# Fitting a nanobody to ribosomal protein uS15c

We start from a 124-residue nanobody that has no convincing placement on its target, the small ribosomal subunit protein uS15c of Chaetosphaeridium globosum. Every structure and effect here comes from a predictive model, and real binding may differ.

The target: MLTNQLNSESKNINKIGSIEEQVVSLTQRVKFISNHLKINKKDYSSQRGLRKILGKRKRLLTYLYKKDFLKYKFVIQSLGIRSLK

The starting nanobody: QVQLVESGGGLVQAGGSLRLSCAASGRTSSILGIGWFRQAPGKEREFVAAILWSSGFTYYADSVKGRFTISRDNAKNTVYLQMNSLKPEDTAVYYCAAINNMWEKEISIIYIYWGQGTQVTVSS

This is the structural model for those sequences.
Amino acid sequence: MLTNQLNSESKNINKIGSIEEQVVSLTQRVKFISNHLKINKKDYSSQRGLRKILGKRKRLLTYLYKKDFLKYKFVIQSLGIRSLK
Amino acid sequence: QVQLVESGGGLVQAGGSLRLSCAASGRTSSILGIGWFRQAPGKEREFVAAILWSSGFTYYADSVKGRFTISRDNAKNTVYLQMNSLKPEDTAVYYCAAINNMWEKEISIIYIYWGQGTQVTVSS
Repeated sequence: MLTNQLNSESKNINKIGSIEEQVVSLTQRVKFISNHLKINKKDYSSQRGLRKILGKRKRLLTYLYKKDFLKYKFVIQSLGIRSLK
Repeated sequence: QVQLVESGGGLVQAGGSLRLSCAASGRTSSILGIGWFRQAPGKEREFVAAILWSSGFTYYADSVKGRFTISRDNAKNTVYLQMNSLKPEDTAVYYCAAINNMWEKEISIIYIYWGQGTQVTVSS
């Protein structure tokens, strides 16, 4: 869905850091679903989907935090994501 | 769409200096941050330095701290990496990357864009 579109739109450039790109893609999905839920507050299916996406993003961010802390900081601060602390 | 073009790479003796440039063009008003990464043969791409667009905060990998300086031009679309006291282990292809937040057809889309890379070779 949005993940496929985002990957398609980031196309054709050099080898991409896959973890970073996944975090960016998941953050886009978070923004989209969150905006949807501001209007459709009783869409429980989307609420569940949002929780799954946030969990996946947290796992990827935890990996970055351990593997490359400065790359982690670049990503979270550029995207406005709260620190894992 | 954002295009990133790196330049300034080359061959330099150990102890020398190089200045890399990352020129951004296209829809640059939505840049959130620009970073430098490098990849040596047989190694994973590693973070070198970054600058946040709105705050100007900078970050450096421990291996380059004190030797490299990232800065941003007043023209706002070019980022520099001044590399001093270069060592053979700094040899790599250097890439810049940008994270952007752009609007497409009423949808806010977050992208990461990469340049094509510029080779830096530091000889003994």

Numbering runs sequentially along each chain rather than by an antibody scheme. Each mutant is made from, and compared with, the best design so far, which we call the template.

## The loops and the target's helices

We begin with I34M+L52I+Y111S+I112F, which is predicted to boost binding and becomes the template. The nanobody now settles into place. In CDR3, Phe112 lies against target Glu20, Glu21 and Val24, while Ser111 grazes Val24. CDR2's Ile52 meets target Gln77, and CDR1's Met34 brushes target Phe74. The new ring plausibly suits the valine and the glutamates' carbon stems, but we cannot credit any one mutation.

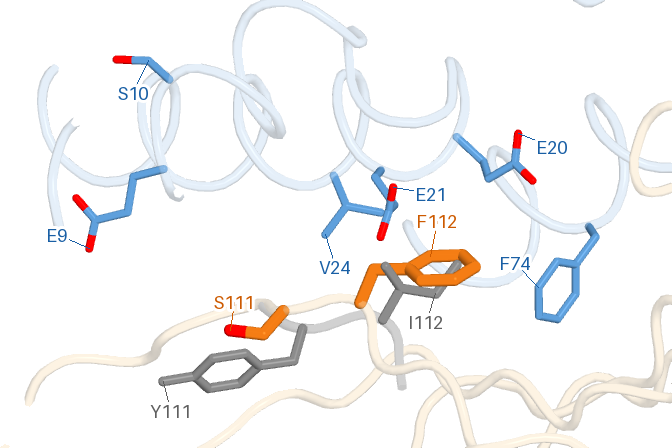
I112F and Y111S near target Glu20, Glu21, Val24 and Phe74, with old side chains gray, new ones orange and target residues blue. Dashes in these pictures mark polar contacts in a single prediction; the text follows the consensus of the predictions, so the two can differ.

For L32N+F112M, the predicted effect is negative. In the template, CDR1's Leu32 rests on target Ser78 and Phe112 covers the patch around Val24. With a polar amide and a flexible chain in their places, no reliable pose emerges, and either change could be responsible.

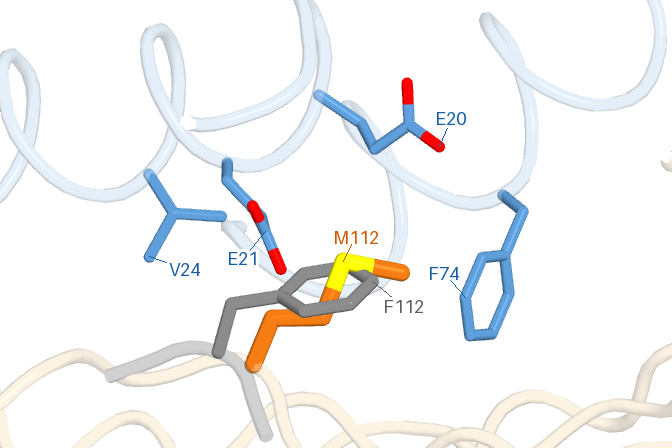
F112M beside target Glu20, Glu21, Val24 and Phe74.

L32K alone gives a poorer predicted binder. A long, charged side chain replaces the leucine on target Ser78, and the placement becomes uncertain. This spot may prefer a compact, nonpolar partner.

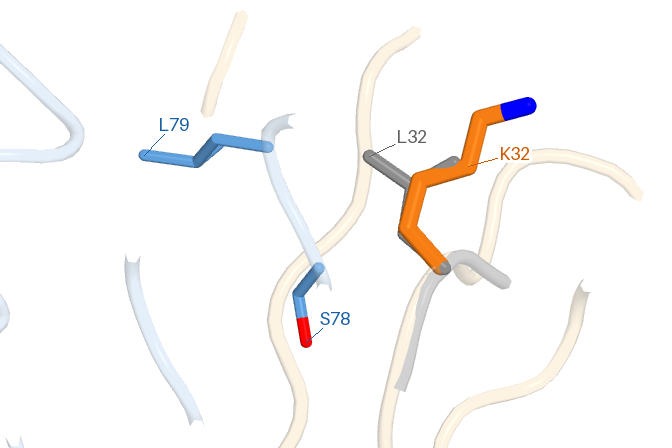
L32K laid onto the template's pose, near target Ser78 and Leu79.

I110L, in CDR3, is predicted to be harmless, and the template stays. Like isoleucine, leucine lies against target Lys31 and Leu79 and makes a backbone hydrogen bond to Gln28. It adds packing on target Thr27 and Gln28, while framework Trp114 loses its packing on target Glu21, so gains and losses may cancel.

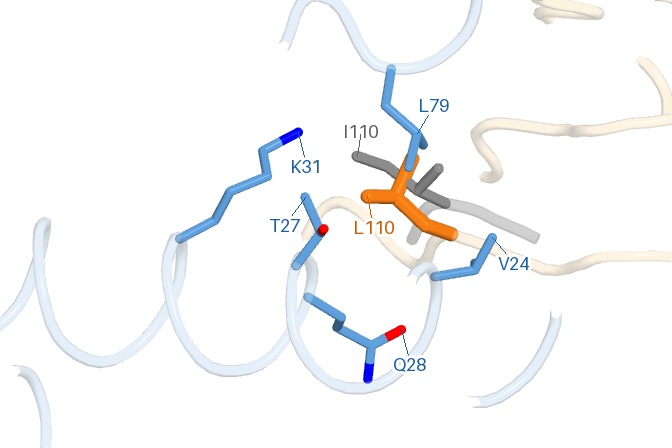
I110L among target Val24, Thr27, Gln28, Lys31 and Leu79.

## CDR2 along the target's Leu70 to Gln77

F57T is computed to be favorable, and we carry it forward. Phe57 only skims target Lys73 and Gln77, and the smaller threonine has no lasting contact. Framework Arg45 also loses a backbone hydrogen bond to target Lys71. Shedding an underused ring may help, but the contacts do not explain the gain.

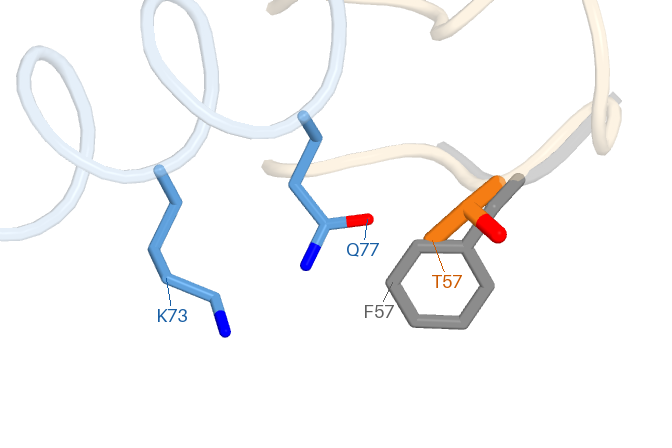
F57T beside target Lys73 and Gln77.

G35E+Y59Q+S111R is predicted to diminish binding sharply. It removes the Tyr59 ring from target Leu70 and Lys73, and adds bulk and charge where CDR1's Gly35 grazes target Phe74 and Ser111 grazes target Val24. With no dependable pose, we cannot separate these effects.

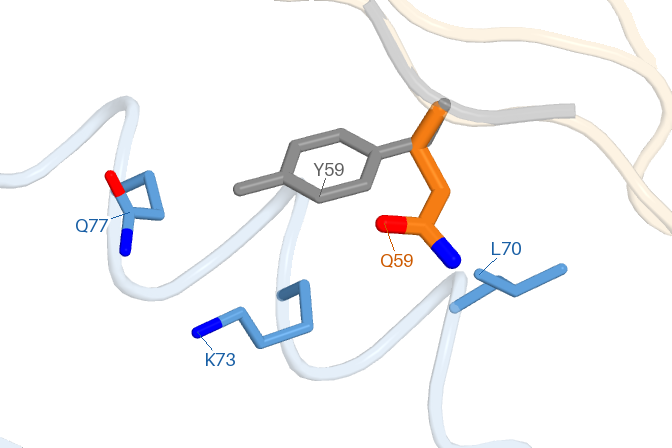
Y59Q laid onto the template's pose, near target Leu70, Lys73 and Gln77.

With Y59N alone, the predicted effect is strongly negative. The short asparagine gives up target Leu70 and Lys73 and only just reaches Gln77. We can infer that tyrosine's broad ring matters, covering the leucine and the lysine's hydrocarbon chain.

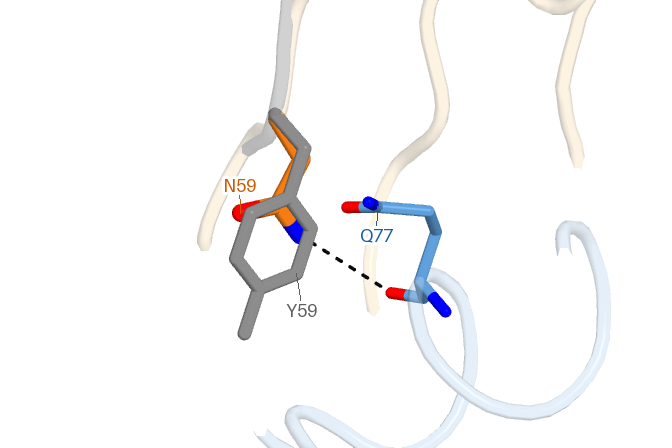
Y59N near target Gln77, with the old binder laid onto the new pose.

## CDR1 and CDR3 at Ser78, Gln28 and Val24 of the target

L32K+I107V is a much poorer predicted binder. Lys32 keeps leucine's contact with target Ser78, and Val107 brushes target Asn35 where isoleucine had no steady partner. Binder Ser108 and Ile110 even gain packing on target Lys31 and Thr27, respectively. Added contacts evidently need not mean a better design.

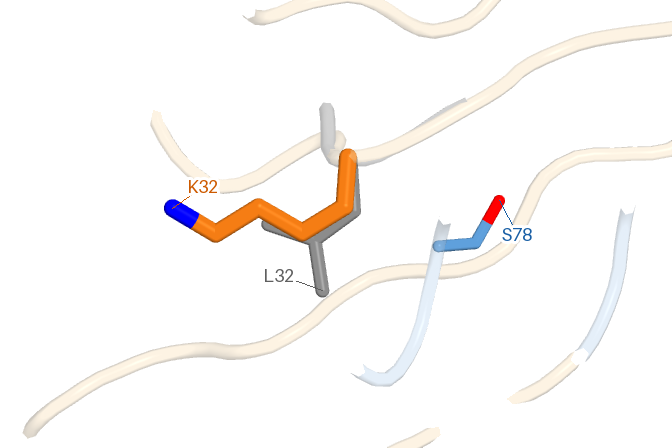
L32K at target Ser78, with the old binder laid onto the new pose.

S108T+I109F+F112Y, all in CDR3, is computed to be unfavorable. Phe109 presses more closely on target Gln28 than isoleucine did, Tyr112 adds target Phe74 to the ring's contacts, and Ile110 gains target Val24. However, position 108 loses its backbone hydrogen bond to Gln28, and Tyr59 leaves target Leu70. Those losses may outweigh the extra packing.

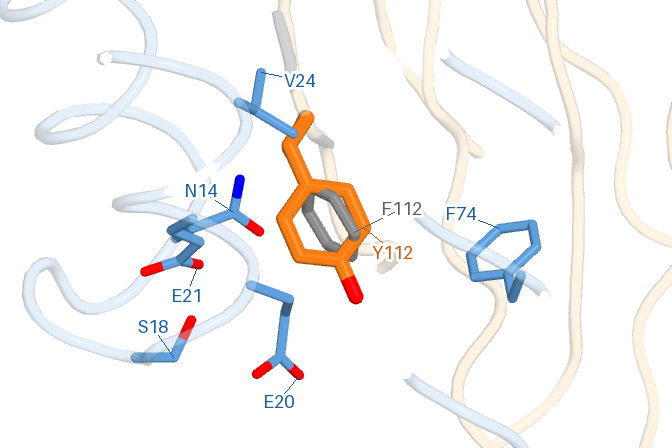
F112Y near target Glu20, Glu21, Val24 and Phe74, with the old binder laid onto the new pose.

L32P+F112E is predicted to be very harmful, and no clear pose remains. Proline may distort the loop that meets target Ser78, while glutamate replaces the ring with a negative charge beside target Glu20 and Glu21, probably inviting repulsion.

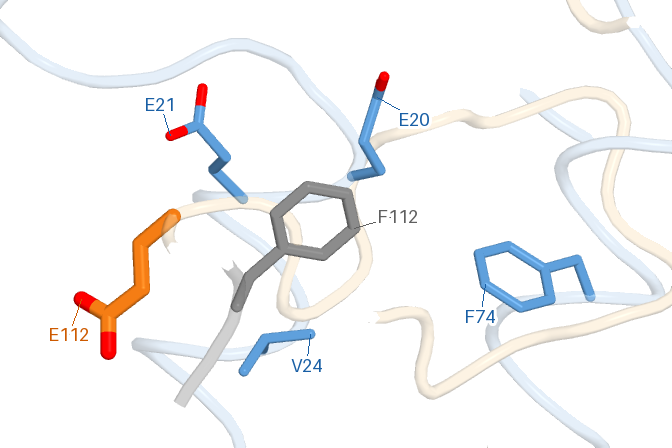
F112E laid onto the template's pose, near target Glu20, Glu21, Val24 and Phe74.

L32K+I110V+S111G+F112M leaves predicted binding about unchanged, so we keep the template. Lys32, Gly111 and Met112 retain their predecessors' contacts. Val110 holds the backbone bond to target Gln28 but trades Leu79 for packing on Thr27 and Gln28. Elsewhere in CDR3, Ile99 gains target Val75 and Leu79, and Asn101 hydrogen-bonds to target Lys31, perhaps offsetting a cost from the new lysine.

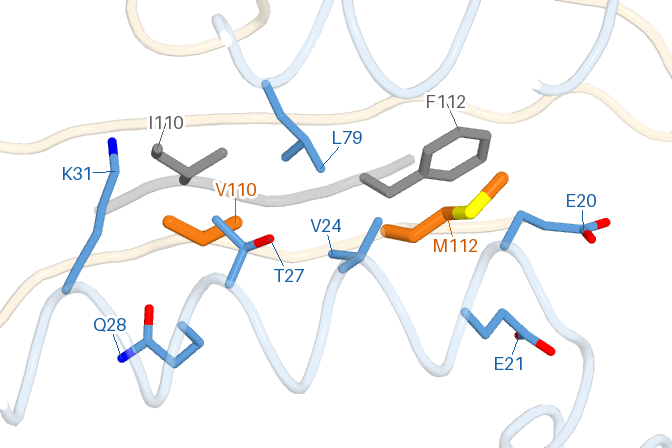
I110V and F112M near target Glu20, Glu21, Val24, Gln28 and Lys31.

For Y59H+I110P+F112D, the predicted effect is severely negative, with no trustworthy placement. Each mutation is suspect. Histidine shrinks the ring on target Leu70 and Lys73, proline constrains a backbone that bonds to target Gln28, and aspartate brings like charge toward the target's glutamates.

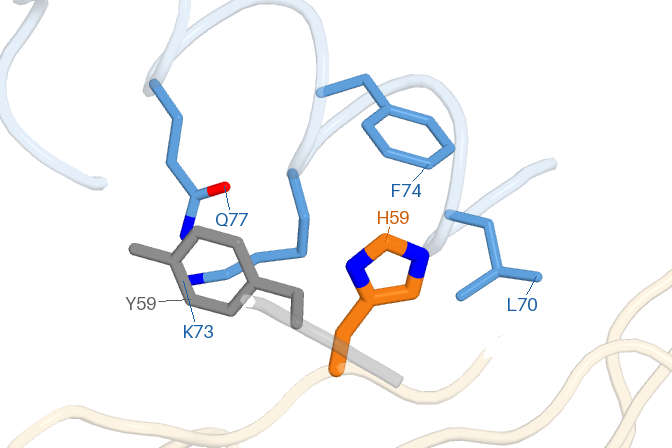
Y59H beside target Leu70, Lys73, Phe74 and Gln77.

L32K, now on the template carrying Thr57, is predicted to diminish binding greatly. Lysine still rests on target Ser78, while binder Ile107 gains target Phe32 and Ile110 gains target Val24 and Thr27. These contacts do not account for the drop; partly burying a charge might.

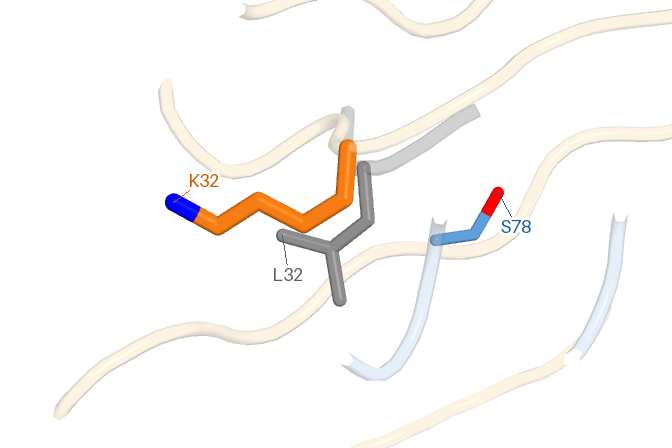
L32K against target Ser78.

## Around binder positions 52 and 108 to 111

I52Q+S108Q+I109L is computed to be highly unfavorable, and the nanobody can no longer be placed reliably. A polar glutamine replaces the isoleucine on target Phe74 and Gln77. The other mutations alter the segment where Ser108 bonds to target Gln28 and Ile109 brushes it, so either loop could be the cause.

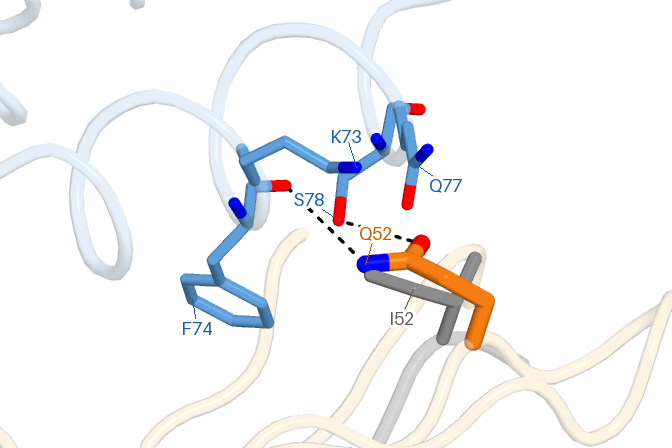
I52Q among target Lys73, Phe74, Gln77 and Ser78.

M102Y+S111R is a better predicted binder and becomes the template. Position 102, in CDR3, has no steady target contact before or after, and Arg111 grazes target Val24 just as serine did. Nearby, Ser108 gains a backbone hydrogen bond to target Lys31, Ile109 settles onto target Gln28, and Ile110 leaves Lys31. The benefit may come indirectly, through the loop's shape.

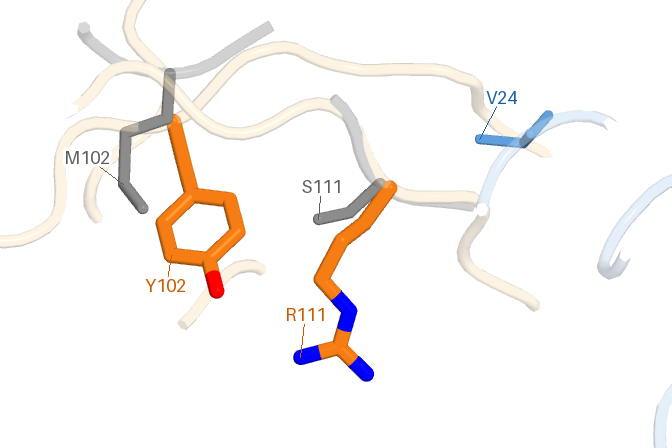
S111R and M102Y, shown with target Val24.

G35F+I109W+I110H is predicted to be severely harmful, leaving no credible pose. Phenylalanine may not fit where glycine sits near target Phe74, and two rings in place of isoleucines may crowd the segment that packs and bonds against target Gln28.

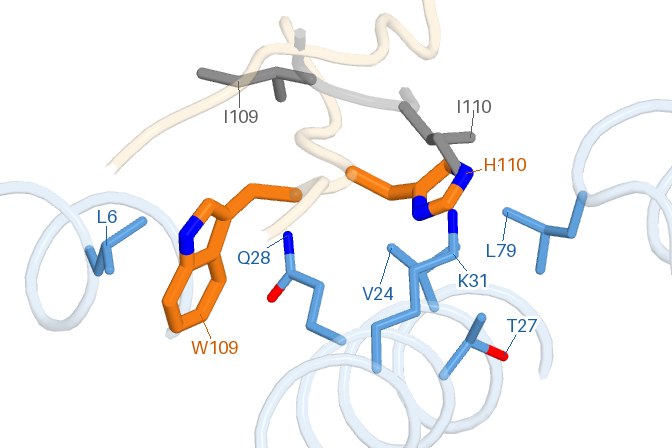
I110H and I109W near target Val24, Thr27, Gln28, Lys31 and Leu79.

With I52L+R111T, we get a far poorer predicted binder. Leu52 keeps target Gln77 but exchanges Phe74 for Ser78, and Thr111 lightly touches target Gln28 as well as Val24. Although Ile110 gains packing, Tyr59 leaves target Gln77, and the recently gained Ser108 and Ile109 contacts disappear. Isoleucine's branching may fit Phe74 better, but this pair does not isolate it.

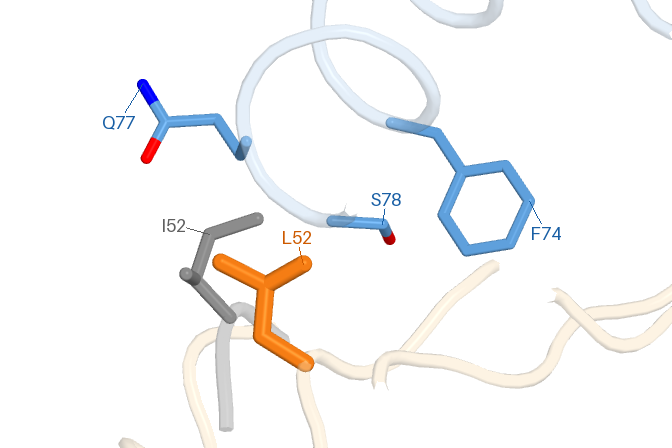
I52L beside target Phe74, Gln77 and Ser78.

S29L+N100A+R111S is predicted to be helpful, and we adopt it. Neither position 29 in CDR1 nor 100 in CDR3 has a steady target contact, before or after, and position 111 still grazes target Val24. Binder Phe112 gains packing on target Phe74, suggesting an indirect adjustment. Arginine at 111 appears dispensable here.

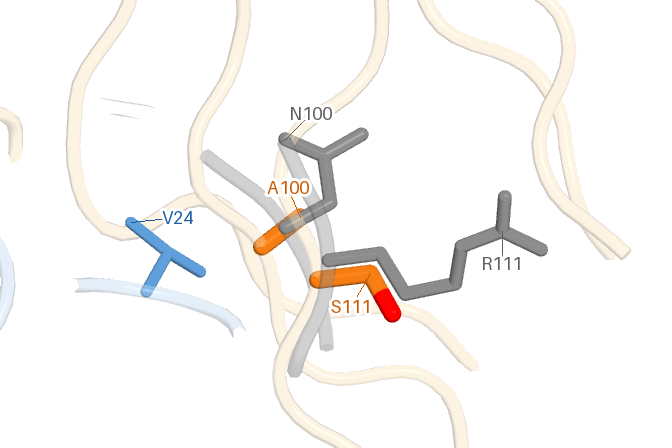
R111S and N100A, shown with target Val24.

L32D+S111A is computed to be strongly unfavorable, and the pose becomes uncertain. Alanine merely removes a hydroxyl near target Val24, whereas aspartate puts a charge where leucine meets target Ser78. Aspartate is the likelier cause, though it is not tested alone.

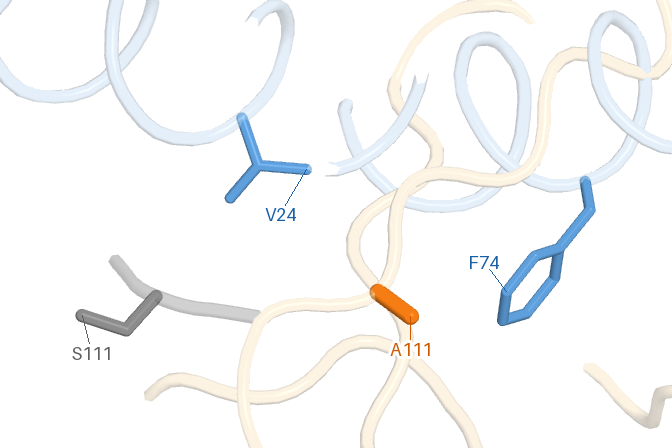
S111A laid onto the template's pose, near target Val24 and Phe74.

## The whole interface

The best design carries S29L+I34M+L52I+F57T+N100A+M102Y+Y111S+I112F. It is a far better predicted binder than the start, with a confidently modelled interface.

Its sequence: QVQLVESGGGLVQAGGSLRLSCAASGRTLSILGMGWFRQAPGKEREFVAAIIWSSGTTYYADSVKGRFTISRDNAKNTVYLQMNSLKPEDTAVYYCAAIANYWEKEISIISFYWGQGTQVTVSS

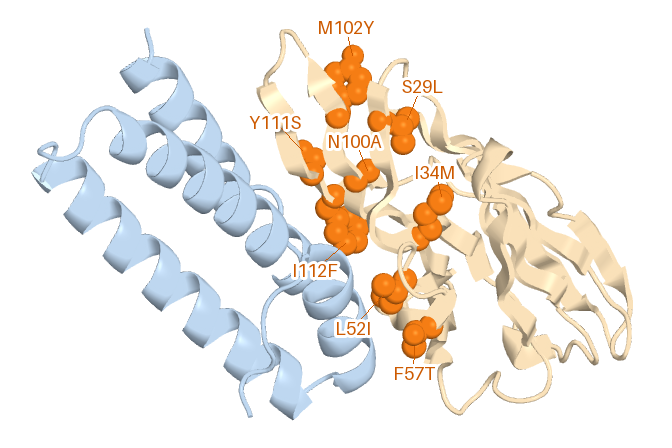
The final complex, with the target pale blue, the binder pale orange and side chains that differ from the start as orange spheres.

So what does this target want? The predictions favor mostly nonpolar and aromatic cover over two helical stretches, Glu20 to Lys31 and Leu70 to Leu79. Binder Ile99 and Phe112 bridge them, each touching target Val24 and Phe74. CDR3 adds backbone hydrogen bonds from Ser108 to target Lys31 and from Ile110 to target Gln28. The framework contributes too, with Phe37 and Phe47 on target Lys71 and Trp114 on target Glu21.

On the binder, the predictions favor tyrosine at 59 and leucine at 32, both supported by single mutations. Less directly, they favor isoleucine at 52, glycine at 35, an aliphatic residue at 110 and a large nonpolar one at 112, while threonine does better than phenylalanine at 57.

They disfavor a small polar residue at 59 and charge at 32, although lysine there is tolerated in one combination. Acids at 112, prolines at 32 or 110, and bulky rings at 109 also look worth avoiding, with the caution that we only see them alongside other mutations.